Side-chain swaps in an antibody against a Rha family transcriptional regulator

A lysine, long, flexible and positively charged, sat in a short loop between two helices of the target, a Rha family transcriptional regulator from Pseudomonadota. The binder modelled around it was an antibody Fv. All structures and outcomes described here were predicted by computation, and none came from an experiment.

Target sequence, possibly one domain of the protein: MDDPNAIINKLGGTSAVAQIFNIKPGSVSEWRHTGIPPARLMYLRLAHPEIFSNVPTESKPRDRAASPA

Starting design: VH: EVQLVESGGGLVQPGGSLRLSCAASGFTFSQFSMNWVRQAPGKGLEWVGEIYIELVDYTTHYAESVKGRFTISRDDSKNSLYLQMNSLKTEDTAVYYCARGQRPAGFYTDPNDAEAPWGQGTTVTVSS VL: DIVMTQTPLSLSVTPGQPASISCKSSQSVEDDTGTNFLNWVLQKPGQSPQRLIYEASNRASGVPDRFSGSGSGTDFTLKISRVEAEDVGVYYCMQWFSLYTFGQGTKLEIK

A model of the two together, with the target as the first chain:
Amino acid sequence: MDDPNAIINKLGGTSAVAQIFNIKPGSVSEWRHTGIPPARLMYLRLAHPEIFSNVPTESKPRDRAASPA
Amino acid sequence: EVQLVESGGGLVQPGGSLRLSCAASGFTFSQFSMNWVRQAPGKGLEWVGEIYIELVDYTTHYAESVKGRFTISRDDSKNSLYLQMNSLKTEDTAVYYCARGQRPAGFYTDPNDAEAPWGQGTTVTVSS
Amino acid sequence: DIVMTQTPLSLSVTPGQPASISCKSSQSVEDDTGTNFLNWVLQKPGQSPQRLIYEASNRASGVPDRFSGSGSGTDFTLKISRVEAEDVGVYYCMQWFSLYTFGQGTKLEIK
Repeated sequence: MDDPNAIINKLGGTSAVAQIFNIKPGSVSEWRHTGIPPARLMYLRLAHPEIFSNVPTESKPRDRAASPA
Repeated sequence: EVQLVESGGGLVQPGGSLRLSCAASGFTFSQFSMNWVRQAPGKGLEWVGEIYIELVDYTTHYAESVKGRFTISRDDSKNSLYLQMNSLKTEDTAVYYCARGQRPAGFYTDPNDAEAPWGQGTTVTVSS
Repeated sequence: DIVMTQTPLSLSVTPGQPASISCKSSQSVEDDTGTNFLNWVLQKPGQSPQRLIYEASNRASGVPDRFSGSGSGTDFTLKISRVEAEDVGVYYCMQWFSLYTFGQGTKLEIK
């Protein structure tokens, strides 16, 4: 649900998210590992509700149970 | 036309303070991150710090050499960027430029958004 | 911080001859979509810096086609196919993937 990689990829990748917030791309890359900050995530839920559907775009090769290796 | 004009430079003693301003025009200032960059006499360019936009709480970042002494702020209603410099050292002697933050090439809607303008600079001299 | 290392630090070039400047970063400046956040900037004597190349290989508006940029990841090159007198100045690579970091600069002179 709150997989930062799935959210960032659905929005068009690191550059696209960096442009949404007008921040450096490296900050967005860091979020892939640390998580999207709650205030930014809240904004994304309001501005881009379509990417938070029940059908995840990260689909498959990595469900959550298999990812943490 | 995009313009950035720095002001507030001058001569100050070590340990003193100075506040620089950068007046922006020709673009929607509130939609761009902003940077301060400096150049000591005869030396290369050195990034000083940045400030982001309101959407991300005006988050700031600083070069290690100025952390704790310099503060970047902005006033979007006045299209102005500021650099407050405290506890100045002789090493802070430089020309200070403001520079508009860059955007990835695929995300321009206005031709002016593609530009990476720099101001003309303002000179700060720290000496006794 | 990402450290940018330029070589050479100075060049003396006969007019009409080519020039090449290397820039290496301590970490990749390339994102997940292949965009390289690397610019080349020229500071002519007595002037403010001006952007020549953005995103490693794209010429900024008004920059002559004798300037070209190439490279990816950590290794980048600026080439001038035929140096002219107006090309004198200091050339910097800079990355903006994470913060802003500049190379040391390469001074180009005409001999």

Binder residues carry HC for the heavy chain or LC for the light chain, and residues without either belong to the target. Numbering is sequential along each chain and follows no antibody scheme.

At the start, that lysine, Lys24, lay among HC Glu50, LC Trp96 and LC Tyr100. The heavy chain also covered Phe21, Ile23 and Arg40, while the light chain reached Thr14, Pro25 and Arg32. Each candidate was made from, and compared with, the best design so far, called the working design.

1. HC Val56Phe, in CDR-H2, was strongly disfavored by the calculation. The valine had nestled against Phe21, Ile23 and Arg40. With phenylalanine, the complex could not be modelled reliably, so its contacts were unknown. A space suited to a small branched side chain probably could not accommodate an aromatic ring.

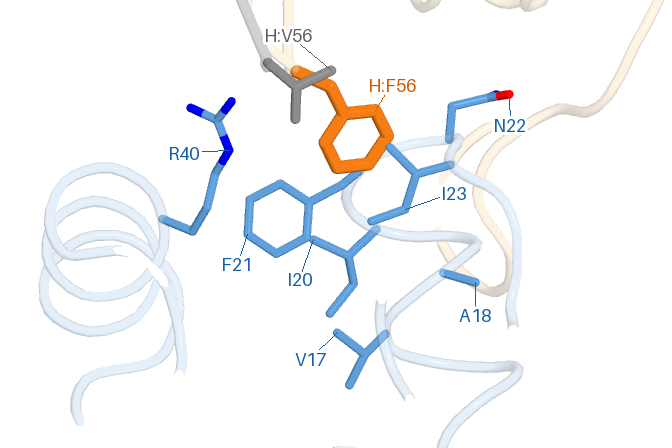
HC Val56Phe near Phe21, Ile23 and Arg40, with the old side chain in gray, the new one in orange and target residues in blue. These views use one predicted model apiece and draw its polar contacts as dashes; the text counts only contacts that most of the models share.

2. The CDR-H3 swap HC Arg103Gly was expected to hurt. Arginine had rested against Gln19, whereas glycine only grazed Gln19 and Asn22. The binder shifted: HC Pro104 left Ser15, HC Phe107 left Ser15 and Ala16, and the light chain made new contacts with Ser15. Glycine allows unusual backbone freedom, which may have loosened the loop.

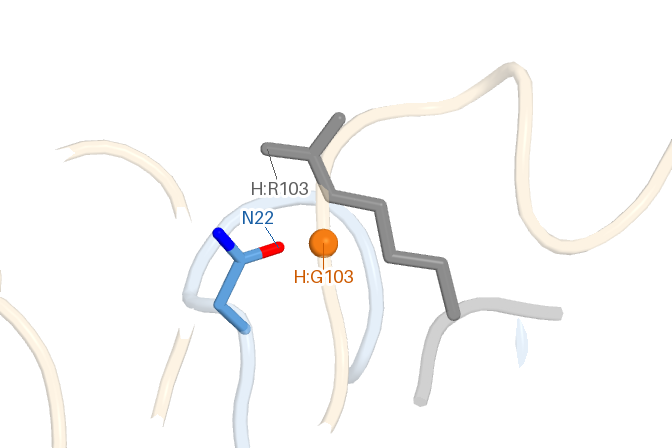
HC Arg103Gly, shown with target Asn22.

3. The calculation disfavored HC Leu55Met, in CDR-H2. Leucine had touched both Phe21 and Tyr43, but methionine kept only Phe21. Elsewhere, HC Pro104 lost Ser15, while LC Asp32 settled against Gly13 and Thr14. Although both side chains are hydrophobic, leucine's forked end seemed better shaped to span the aromatic pair.

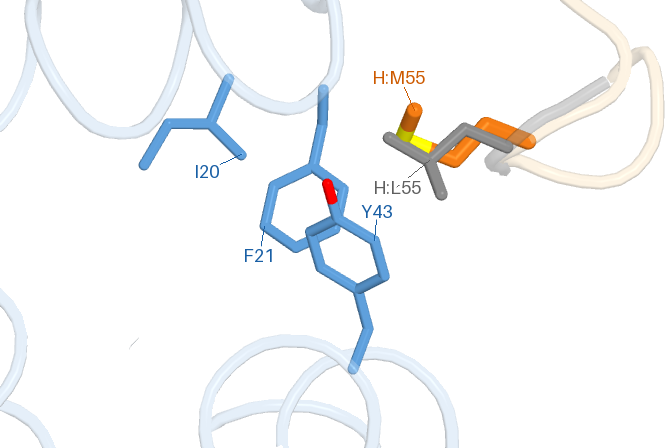
HC Leu55Met beside target Ile20, Phe21 and Tyr43.

4. HC Ser33Asn, in CDR-H1, was expected to hurt considerably. Serine had scarcely reached Asn22, while asparagine hydrogen-bonded to both its backbone and its side chain. However, the binder moved. CDR-H3 gained hydrogen bonds to Asn22, Ile23 and Ala69 but gave up packing against Ser15 and Gln19. The new bonds apparently did not repay the cost of rearranging the interface around a larger residue.

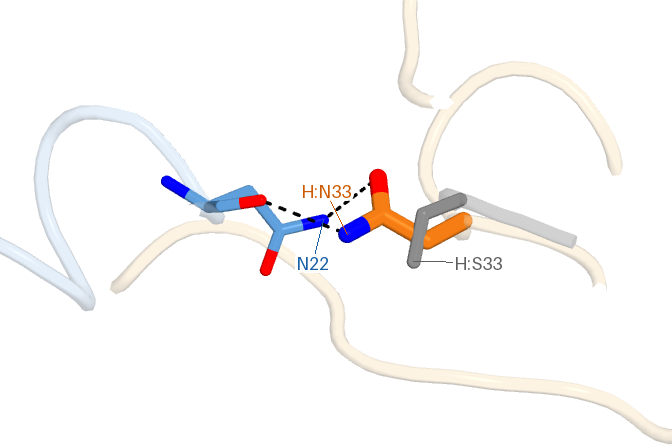
HC Ser33Asn and target Asn22.

5. LC Leu99Asp, in CDR-L3, left the prediction about the same and was not kept. Both residues lay at the edge of contact with Lys24. An acid near a lysine can form a salt bridge, but only if the charged groups meet, and none formed here.

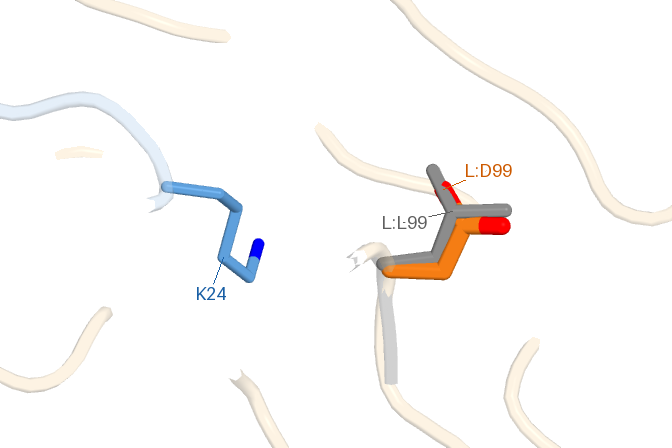
LC Leu99Asp, shown with target Lys24.

6. The CDR-L1 swap LC Phe37Tyr was favored by the calculation, and this candidate became the working design. Either ring lay against Pro25, so the contacts did not explain the gain. Tyrosine preserves the flat face that suits a proline and adds a hydroxyl, which may have been more comfortable near polar Thr14 and Ser15.

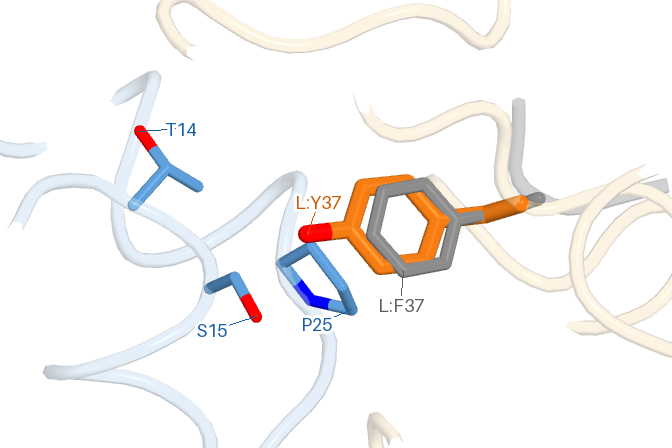
LC Phe37Tyr near target Thr14, Ser15 and Pro25.

7. The calculation heavily disfavored HC Glu50Leu, in CDR-H2. Glutamate had formed a salt bridge with Lys24, and the leucine candidate had no dependable placement on the target. Enclosing a lysine strips water from its charged tip, and a hydrocarbon side chain cannot compensate. The missing countercharge was therefore a likely cause.

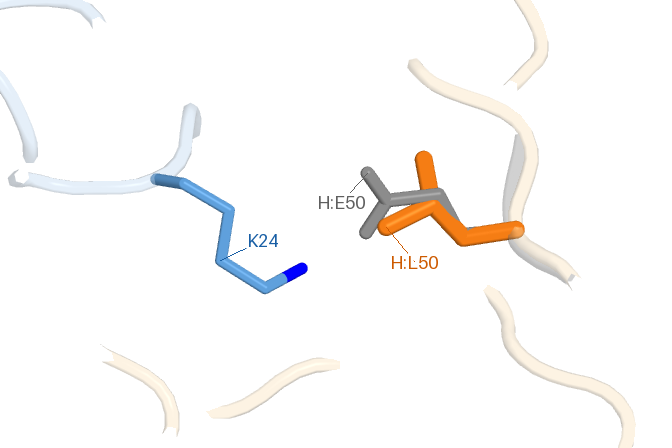
HC Glu50Leu and target Lys24.

8. HC Tyr52Ser, also in CDR-H2, was expected to hurt badly. Tyrosine had done double duty, covering Ile23 and hydrogen-bonding to the backbone of Lys24. Serine made no lasting contact with the target. It retained a hydroxyl, but presumably lacked both the reach and the packing surface that the ring had supplied.

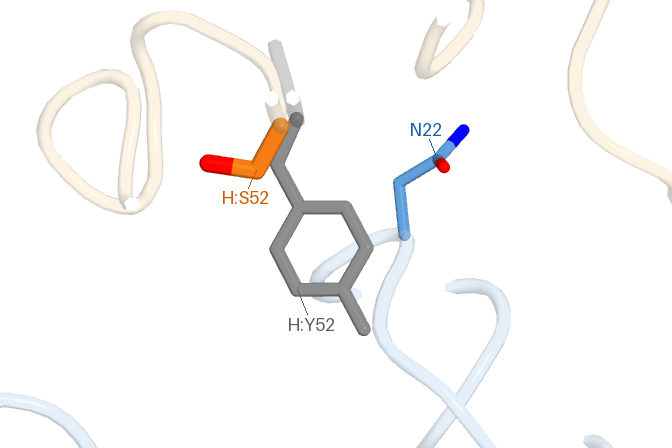
HC Tyr52Ser, shown with target Asn22.

9. LC Thr33Asp, in CDR-L1, was expected to help and was carried forward alongside LC Phe37Tyr. Threonine had only skimmed Gly12 and Gly13. Aspartate formed a salt bridge with Arg32 and a hydrogen bond to the Thr14 backbone, while neighboring LC Asp32 lost its hydrogen bonds to Thr14. LC Tyr37 also gained a hydrogen bond to Ser15, and LC Phe97 met Ser29. Since the backbone bond had merely changed hands, the extra charge pairing and these nearby contacts were the likelier sources of the gain.

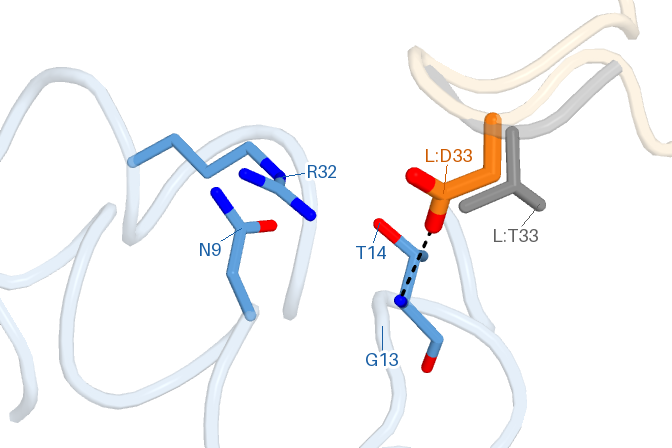
LC Thr33Asp among target Asn9, Gly13, Thr14 and Arg32.

10. The calculation favored LC Tyr100Asp, in CDR-L3, and the swap joined the working design. Tyrosine had leaned against Lys24, whereas aspartate made a salt bridge with it, giving the lysine an acidic partner on each chain. The comparison with LC Leu99Asp suggested that placement mattered more than net charge, because the same acid one position earlier had made no bridge and brought no benefit.

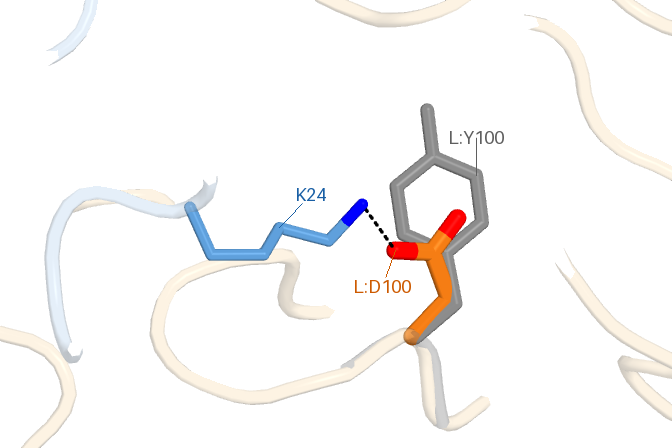
LC Tyr100Asp and target Lys24.

11. LC Asp31His, in CDR-L1, was strongly disfavored by the calculation. Aspartate had sat against Thr14, but histidine held no consistent contact. LC Asp33 also lost its bonds to Arg32 and the Thr14 backbone, although LC Asp32 regained a hydrogen bond to Thr14. The bulkier, largely neutral ring probably disturbed the way this acidic loop presented its other side chains.

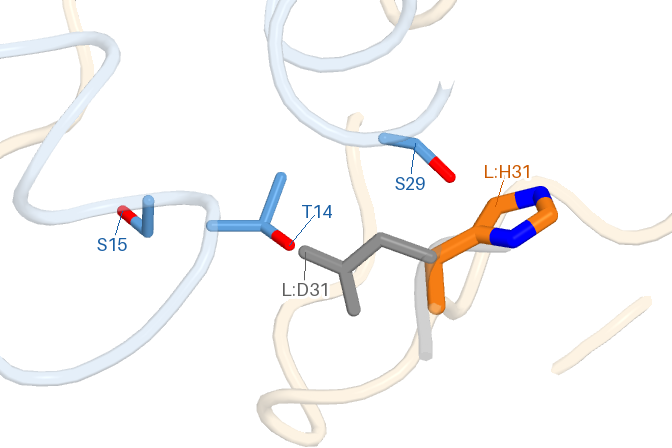
LC Asp31His near target Thr14, Ser15 and Ser29.

12. HC Phe107Val, in CDR-H3, was expected neither to help nor to hurt, so the phenylalanine stayed. Its ring had touched Ser15, Ala16, Gln19 and Ala65, while valine had no stable partner on the target. Those contacts evidently contributed little, a reminder that touching a surface need not mean stabilizing a complex.

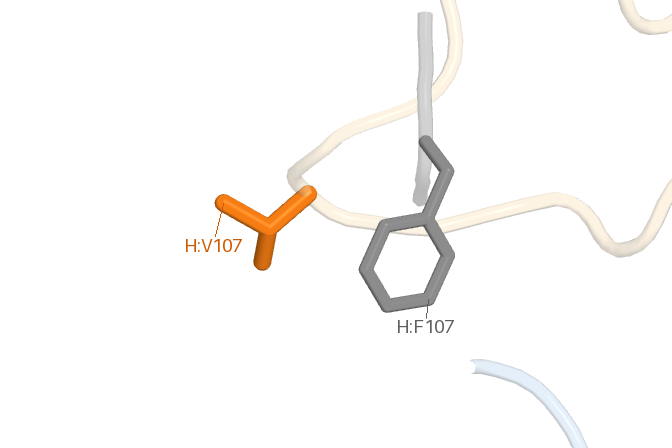
HC Phe107Val, with no target residue near enough to be drawn.

13. The calculation was indifferent to HC Arg103Leu, in CDR-H3, and arginine was retained. Like glycine earlier, leucine gave up the packing against Gln19 and only brushed Gln19 and Asn22, but this time the neighboring contacts survived. Together, the candidates suggested that the positive charge and the Gln19 contact were dispensable, while having a side chain helped the loop hold its shape.

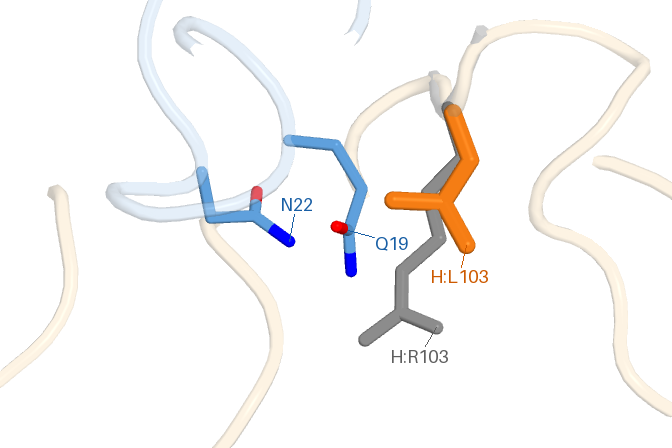
HC Arg103Leu beside target Gln19 and Asn22.

14. With LC Asp32Gln, in CDR-L1, the prediction hardly moved, and the working design stood. Aspartate had lain against Arg32 and formed a salt bridge with it. Glutamine kept the packing, lost the bridge, and added contact with Ser29, including hydrogen bonds to its backbone and side chain. This may have been an even trade, especially with LC Asp33 still pairing with Arg32.

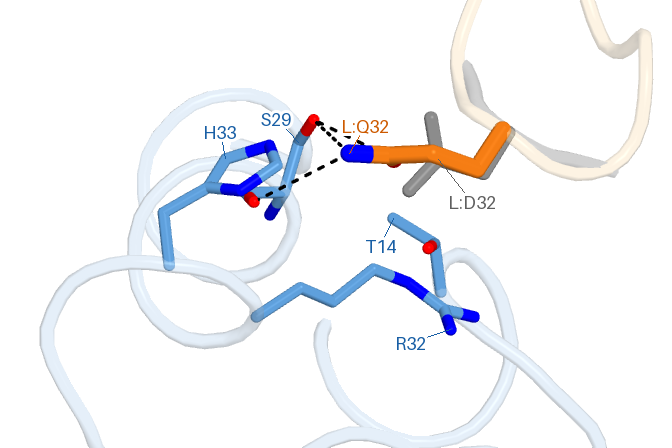
LC Asp32Gln among target Thr14, Ser29, Arg32 and His33.

15. HC Asn35Asp, in CDR-H1, was neither favored nor disfavored and was set aside. Amide and acid alike made only marginal contact with Lys24, and LC Trp96 lost its packing against that lysine. With HC Glu50 and LC Asp100 already in place, a more distant acid probably had little to add.

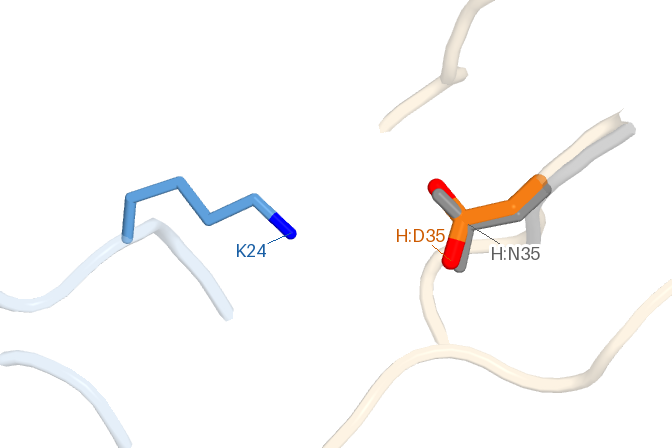
HC Asn35Asp, shown with target Lys24.

16. The CDR-H3 swap HC Phe107Trp made no appreciable difference to the calculation and was not adopted. Tryptophan stayed against Ser15 and Ala16 and added a hydrogen bond to Ser15, but it lost Gln19 and Ala65, while LC Trp96 slipped off Lys24. Since valine, phenylalanine and tryptophan fared alike, this position appeared tolerant of size.

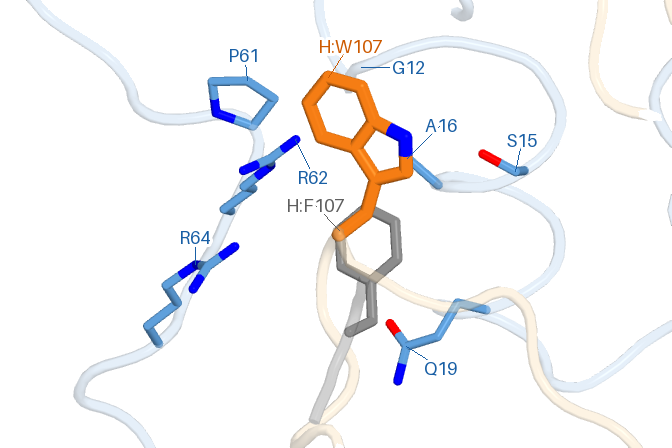
HC Phe107Trp near target Ser15, Ala16 and Gln19.

The best design overall carried LC Thr33Asp/Phe37Tyr/Tyr100Asp with an unchanged heavy chain. The calculation strongly favored it over the start, and its interface was predicted with confidence.

Final design: VH: EVQLVESGGGLVQPGGSLRLSCAASGFTFSQFSMNWVRQAPGKGLEWVGEIYIELVDYTTHYAESVKGRFTISRDDSKNSLYLQMNSLKTEDTAVYYCARGQRPAGFYTDPNDAEAPWGQGTTVTVSS VL: DIVMTQTPLSLSVTPGQPASISCKSSQSVEDDDGTNYLNWVLQKPGQSPQRLIYEASNRASGVPDRFSGSGSGTDFTLKISRVEAEDVGVYYCMQWFSLDTFGQGTKLEIK

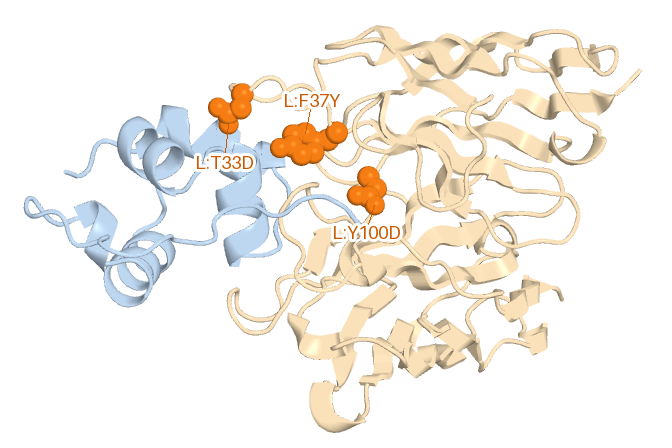
The whole final complex, with the target in pale blue, the binder in pale orange and side chains that differ from the start as orange spheres.

The predictions favored acids that directly reached the target's basic residues: HC Glu50 and LC Asp100 at Lys24, and LC Asp33 at Arg32, apparently supported by LC Asp31. HC Asp57 paired with Arg40 as well, though it was never varied. Around Phe21, Ile23 and Tyr43, they favored closely fitted shapes, namely aromatic HC Tyr52, branched HC Leu55 and compact HC Val56. Tyrosine was preferred at LC 37 against Pro25, and a small serine at HC 33 beside Asn22.

HC 107 and LC 32 offered some latitude, and acids that only skirted Lys24 brought no predicted gain. The swaps to avoid were those that removed the charge at HC 50, took away the ring at HC 52 or the branching at HC 55, added bulk at HC 33, HC 56 or LC 31, or placed glycine at HC 103.